# Residue replacements in a minibinder against a CopG domain-containing protein

The target was the ribbon-helix-helix protein CopG domain-containing protein from Bacteria candidate phyla.

Target sequence: MKNQKNEYFIVLNNKKYSYTLRKIVTNRFFVECKDANIAQEFLSEDIPDLFIDLPKLILAEKEYTEGQADVVRFRLSAEDKKTILKKAYKKGYKTVSEFLRDLALGA

Starting binder sequence: EIINRLEFEIDADSPESRRKLLIRADIAFAEHADSREERERILARLERRHGDKIPAQARAAIEEIARRAQ

This is the structural model for those sequences.
């Protein structure tokens, strides 16, 4: 059995990204895409959907990697939001996000 | 160890880009086929699925793969 590894490219926003595909057995491929943080096996039947998703996965990973802080979102009643804002301001924080971050991290 | 590769410009939200990515999958299957018969079946399927909507760049890759079967 040949151990064949092919490198493929796609161009997104004028930048070229590579990924590789290697057949393991008849119905399984190992796919590696560093820019999407992927290195795992896929069934052959899942490869078309993976390829459809890959541009989005690459772009999402770049947004995360390029230094933008992640966002945690949760729902609050309007009354709770006002209370939290007052507490944050009383303690000298400029934003609720700074206050909640410090509180959650134990500072 | 690297084989020359097909490059597609992709707009993630367009149907045209979706077609290119699906064609890429069939080309990859053809490149990794275990036999000439399997490769020919995959390429025939690719032609049935996409026909005249196959981009010129993909046609060149298909011809290259078919030559390997000789």
């Amino acid at each position: 059995m040949k151990n064949q590894k092919n490198e493929y490219f796609i161009v997104l926003n004028n930048k070229k990204y590579s990924y590789t595909l290697r057949k393991i057995v008849t119905n399984r491929f190992f796919v590696e895409c560093k820019d999407a943080n992927i290195a795992q096996e896929f069934l052959s039947e899942d490869i078309p959907d993976l390829f459809i998703d890959l541009p989005k996965l690459i772009l999402a990973e770049k947004e995360y990697t390029e230094g933008q802080a992640d966002v945690v979102r949760f729902r609050l009643s309007a009354e709770d939001k006002k209370t939290i804002l007052k507490k944050a301001y009383k303690k000298g924080y400029k934003t609720v996000s700074e206050f909640l971050r410090d509180l959650a991290l134990g500072a | 160890e690297i084989i020359n590769r097909l490059e597609f410009e992709i707009d993630a939200d367009s149907p045209e880009s979706r077609r290119k990515l699906l064609i890429r999958a069939d080309i990859a299957f053809a490149e990794h086929a275990d036999s000439r018969e399997e490769r020919e079946r995959i390429l025939a399927r690719l032609e049935r699925r996409h026909g005249d909507k196959i981009p010129a760049q993909a046609r060149a890759a298909i011809e290259e793969i078919a030559r390997r079967a000789q």

All structures were predicted and every binding outcome was inferred from them, with nothing measured.

## Step 1: H32I/E38L

H32I/E38L was predicted to diminish binding sharply. In the binder's first helix, H32 had rested against target N6, L21, K23 and F29, hydrogen-bonding to the L21 backbone, while E38 in the second helix only grazed target K23. The variant could not be placed reliably. Loss of the histidine ring was a plausible cause, though not an isolated one.

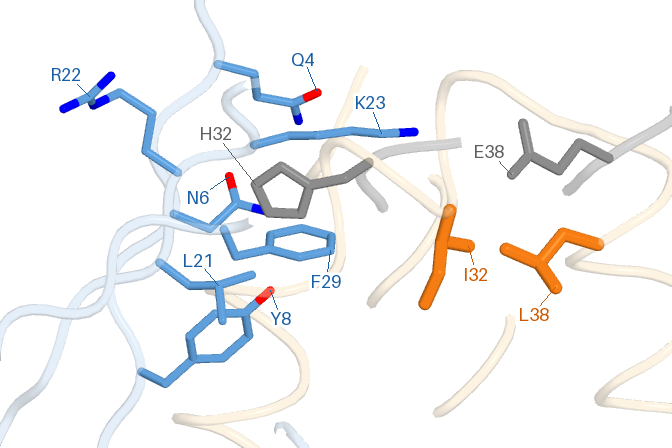
H32I/E38L overlaid on the earlier pose near target N6, L21, K23 and F29, with old side chains gray, new ones orange and target residues blue. The close-ups each come from a single predicted structure, whose polar contacts are dashed; the description keeps to bonds found in a majority of the models.

## Step 2: E9T/L21W

With E9T/L21W, the design was far less likely to bind, by the model, and had no dependable pose. Binder loop residue E9 had been peripheral, whereas L21 in the first helix lay against target F51, I52 and P55. Tryptophan may have been too bulky for this hydrophobic patch.

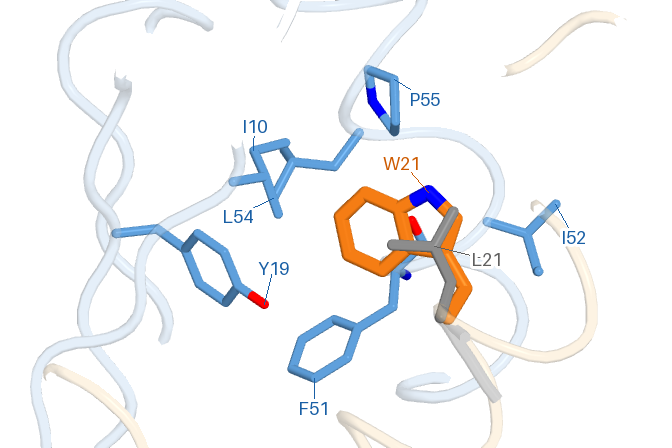
L21W overlaid on the earlier pose near target F51, I52 and P55.

## Step 3: L21A/F29N

The predicted effect of L21A/F29N was strongly negative. Binder F29, also in the first helix, had covered target F29, S44, I47 and P48. Making it polar while shortening L21 probably weakened both hydrophobic patches, although no reliable complex emerged to show this.

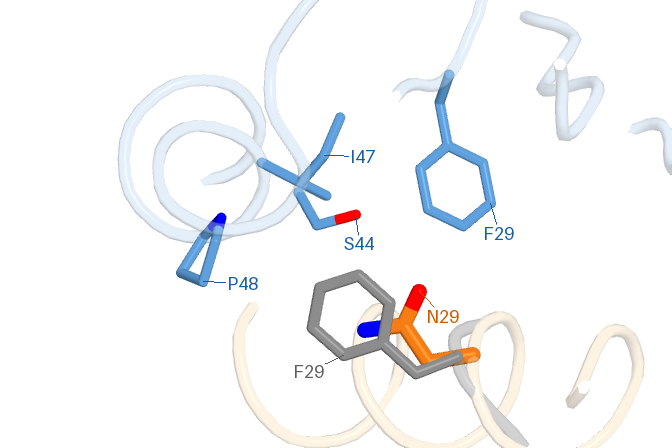
F29N overlaid on the earlier pose near target F29, S44, I47 and P48.

## Step 4: L6Y/D34Y

L6Y/D34Y was predicted to be harmful, so the starting sequence remained the working design. Binder loop position 34 traded its salt bridge with target K23 for packing against K23, V25 and T26, while Y6 found no stable partner. Binder E38 took over the bridge, but R24 and E31 lost their packing with target Y8, which may have outweighed the gains.

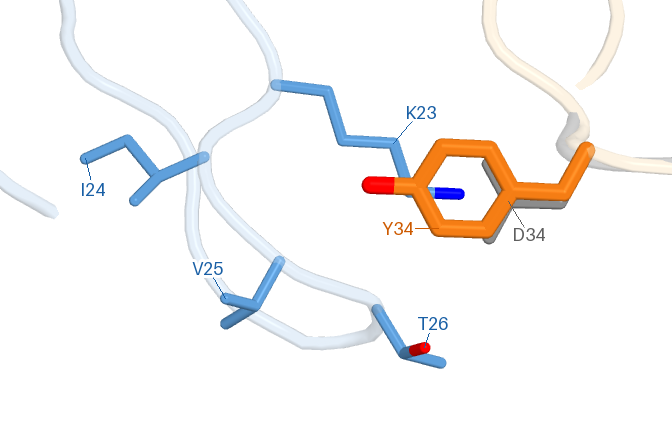
D34Y near target K23, V25 and T26, with the old binder overlaid on the new pose.

## Step 5: R24M/H32F

R24M/H32F was predicted to boost binding and became the working design. In the first helix, M24 gave up arginine's hydrogen bonds to target F9 and Y19 and settled against I10, Y19 and F51. Binder F32 lost the hydrogen bond to target L21 but kept histidine's other contacts and added Q4 and R22. Better nonpolar packing at either position could explain the gain.

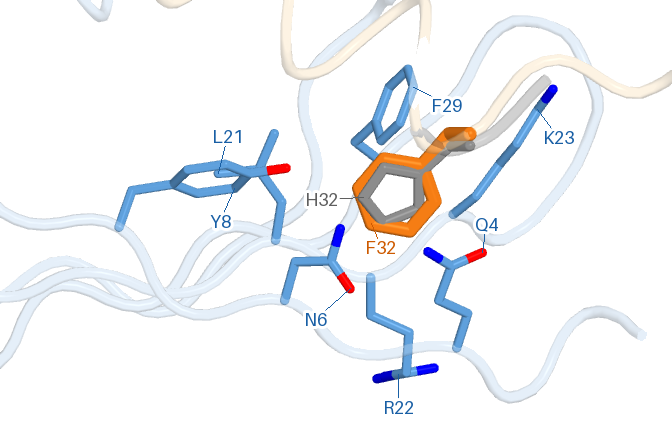
H32F among target Q4, N6, L21, R22, K23 and F29.

## Step 6: R5Q/F8W

R5Q/F8W left predicted binding about the same and was not kept. Neither residue at binder position 5 engaged the target steadily. Loop position 8 bonded to target V11 backbone to backbone, an interaction that tryptophan preserved.

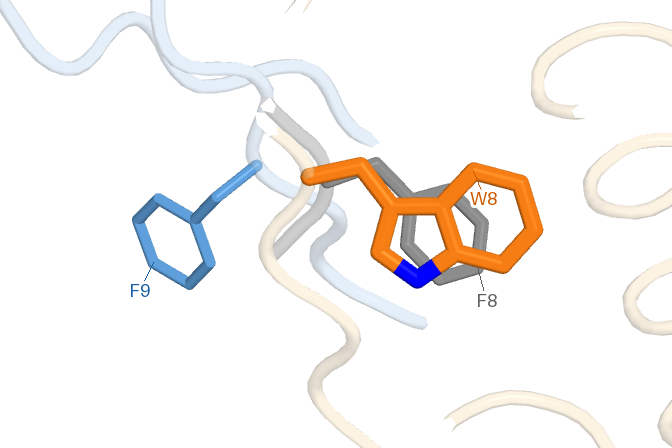
F8W beside target F9.

## Step 7: F8V/L21F

By the model, F8V/L21F made binding much less likely. Binder F21 retained leucine's partners, but V8 lost the backbone hydrogen bond to target V11. Packing also lapsed between binder E7 and target K16, and between binder M24 and target I10. An aromatic residue at position 8 may have held the loop in place, though crowding by F21 could not be excluded.

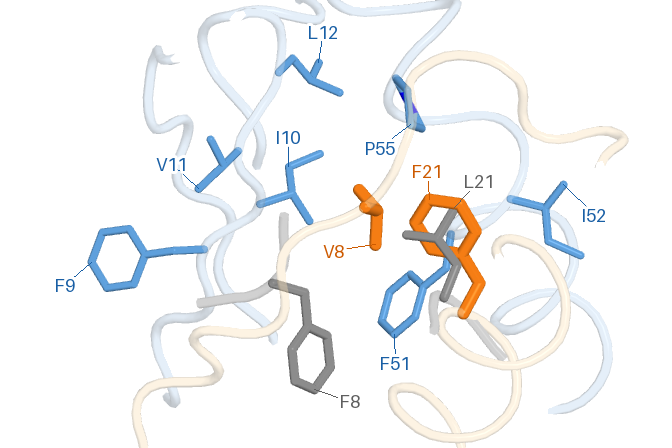
F8V/L21F with target I10, V11, F51, I52 and P55.

## Step 8: M24V/D34Q

M24V/D34Q was predicted to be harmless but was not adopted. Binder V24 met target Y8 and F51, leaving I10 and Y19, while binder L21 picked up target I10. Q34 lost the salt bridge to target K23, suggesting that this charge pair was dispensable.

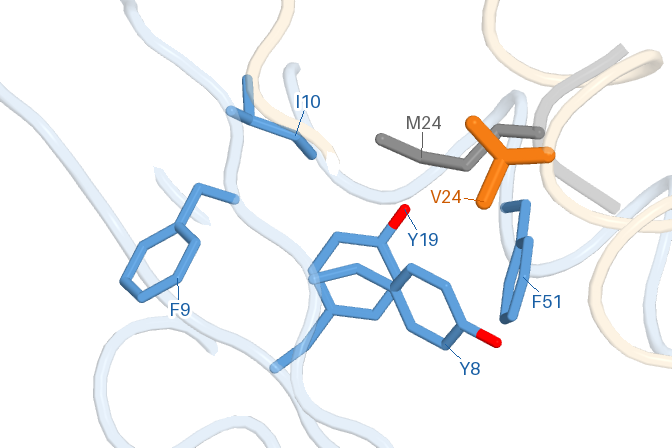
M24V near target Y8, I10, Y19 and F51.

## Step 9: E9V/A28V

The predicted effect of E9V/A28V was positive, and both replacements were carried forward. Binder V9 touched target V11, as E9 had. In the first helix, V28 kept alanine's contact with target Y8 and also reached F51, perhaps filling a gap between the rings. The gain came despite a lost hydrogen bond between binder E31 and target Q4.

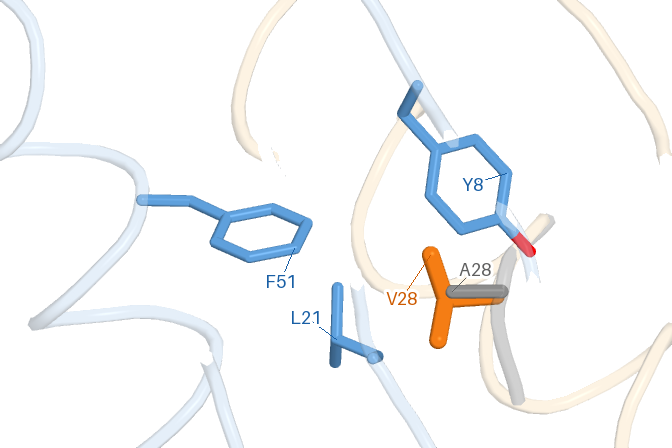
A28V among target Y8, L21 and F51.

## Step 10: R5Q/F29L

R5Q/F29L had a neutral predicted effect and was set aside. Binder position 5 again lacked a steady partner. L29 held target F29, S44 and I47 but not P48, while neighboring binder residues both gained and lost contacts. A sizeable aliphatic side chain apparently sufficed here.

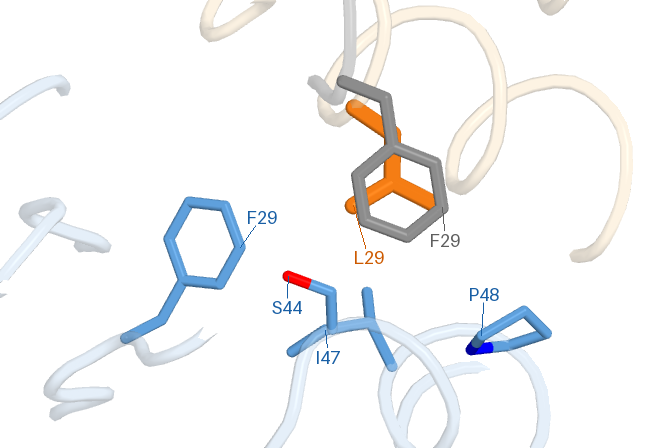
F29L against target F29, S44, I47 and P48.

## Step 11: E7A/L21Q

E7A/L21Q was predicted to be helpful and entered the working design. In the binder loop, A7 stayed against target F9 without the salt bridge to K16. Binder Q21 relinquished target I52 and P55 but remained against F51 and hydrogen-bonded to its backbone. That bond may have repaid the lost packing, including that of binder M24 with target I10 and Y19.

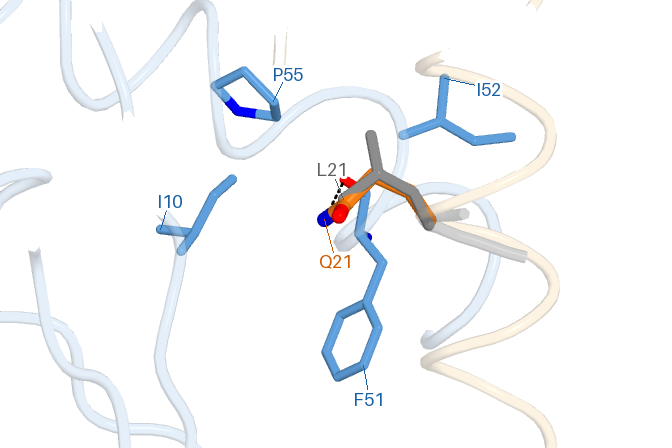
L21Q near target I10, F51, I52 and P55.

## Step 12: I3V/V9N

With I3V/V9N, the design was about as likely to bind, by the model, and neither replacement was retained. Binder loop positions 3 and 9 now only brushed target Y8 and V11, respectively, so their earlier packing had probably contributed little.

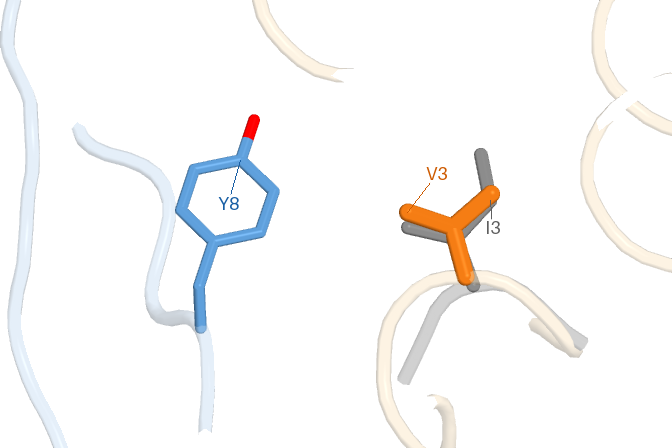
I3V beside target Y8.

## Step 13: L22A/A25P

L22A/A25P was predicted to be very harmful. Shortening binder L22 nearly removed its contact with target I52. P25 added target I47 to alanine's partners, P48 and F51, but binder F29 lost target P48 and binder F32 lost target Y8. Proline lacks the amide hydrogen that stabilizes a helix and may have distorted the first one.

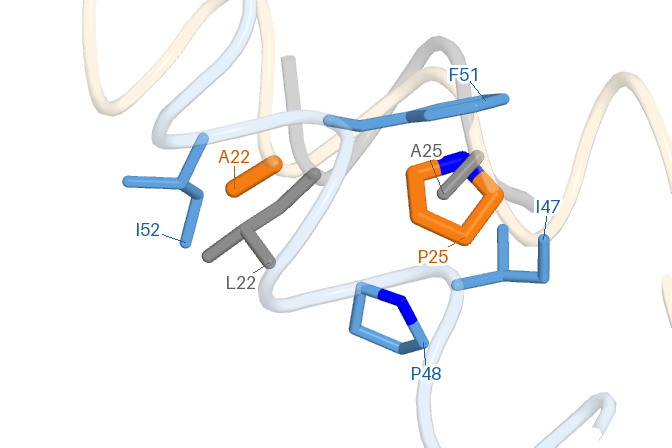
L22A/A25P facing target I47, P48, F51 and I52.

## Step 14: A7L/E31D

Predicted binding was essentially unchanged by A7L/E31D, which was not carried forward. Binder L7 reached target V11 and K16 as well as F9, without evident benefit. In the first helix, the shorter D31 preserved glutamate's hydrogen bonds to target N6 and Y8, probably explaining its tolerance.

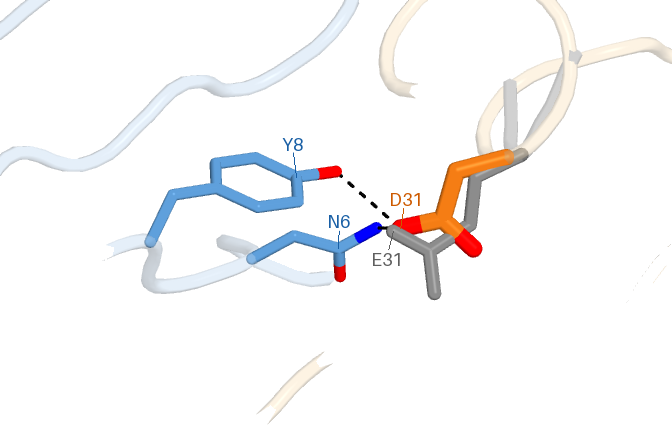
E31D with target N6 and Y8.

## Step 15: Q21R/E31A

Q21R/E31A was predicted to diminish binding greatly, leaving no trustworthy pose. Alanine at binder position 31 could not supply side-chain hydrogen bonds to target N6 and Y8, and arginine put a long, charged group where glutamine had met target F51. Either replacement could have been responsible.

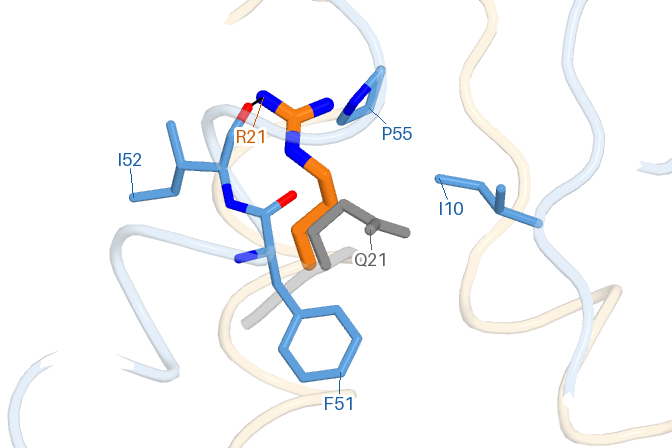
Q21R near target I10, F51, I52 and P55.

## Step 16: I3M/A12Q

The model rated I3M/A12Q as harmless, and the working design stayed as it was. Binder M3 lay against target Y8 as isoleucine had. Loop position 12 lost only glancing contacts with target P55, K56 and L59, which presumably mattered little.

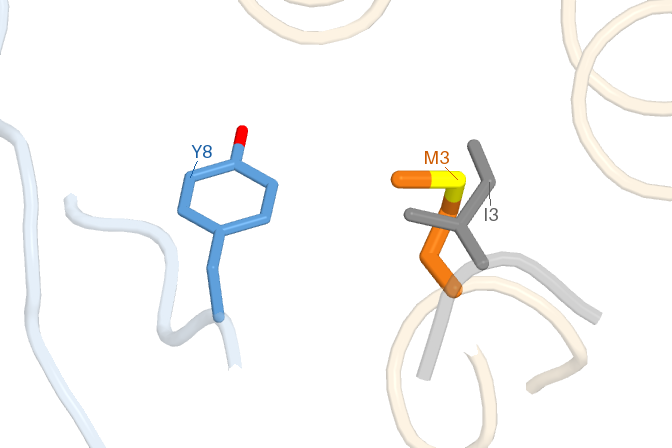
I3M beside target Y8.

## Step 17: I27L/E31Q

I27L/E31Q made the design more likely to bind, by the model, and was kept. Position 27 in the binder's first helix had no stable target contact before or after. Q31 retained the hydrogen bonds to target N6 and Y8 but lost packing with Y8. Binder N4 gained a hydrogen bond to the target E7 backbone, while binder A7 left target F9. These shifts did not clearly explain the improvement.

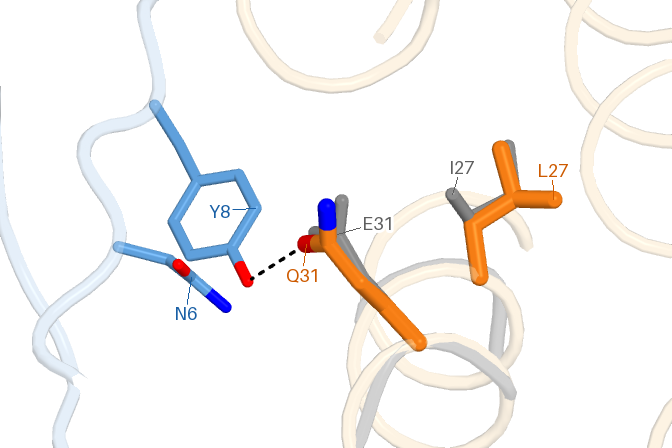
I27L/E31Q with target N6 and Y8.

## What the predictions favored

The best design carried E7A/E9V/L21Q/R24M/I27L/A28V/E31Q/H32F and was predicted to be far more likely to bind than the starting design.

Final sequence: EIINRLAFVIDADSPESRRKQLIMADLVFAQFADSREERERILARLERRHGDKIPAQARAAIEEIARRAQ

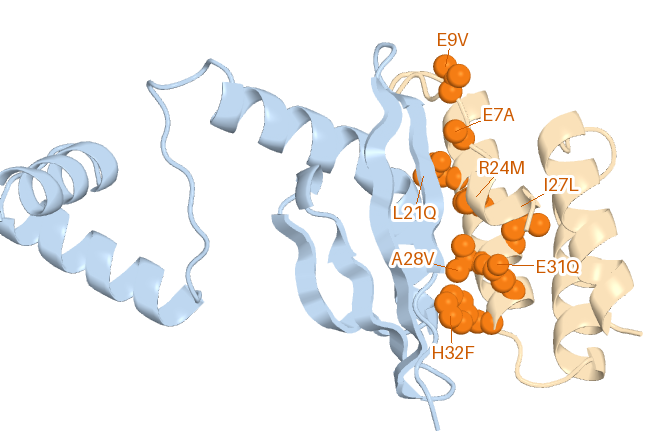
The final complex, with the target pale blue, the binder pale orange and side chains that differ from the start as orange spheres.

The modelled interface rested on the binder's first helix and on a loop in which F8 and I10 paired with the target V11 backbone. Along the helix, the predictions favored methionine or valine at 24 and valine at 28 against target Y8 and F51, phenylalanine or leucine at 29, and phenylalanine at 32, with L22 and A25 retained. They also favored glutamine at 21, bonded to the target F51 backbone, and a hydrogen-bonding residue at 31, such as glutamine, for target N6 and Y8. In the loop, an aromatic residue suited position 8. Salt bridges to target K16 and K23 appeared optional.

The predictions disfavored designs with aromatic residues, alanine or arginine at binder position 21, proline at 25, alanine at 22 or 31, asparagine at 29, isoleucine at 32, valine at 8 or tyrosine at 34. Because replacements always came in pairs, each single-position preference remained an inference.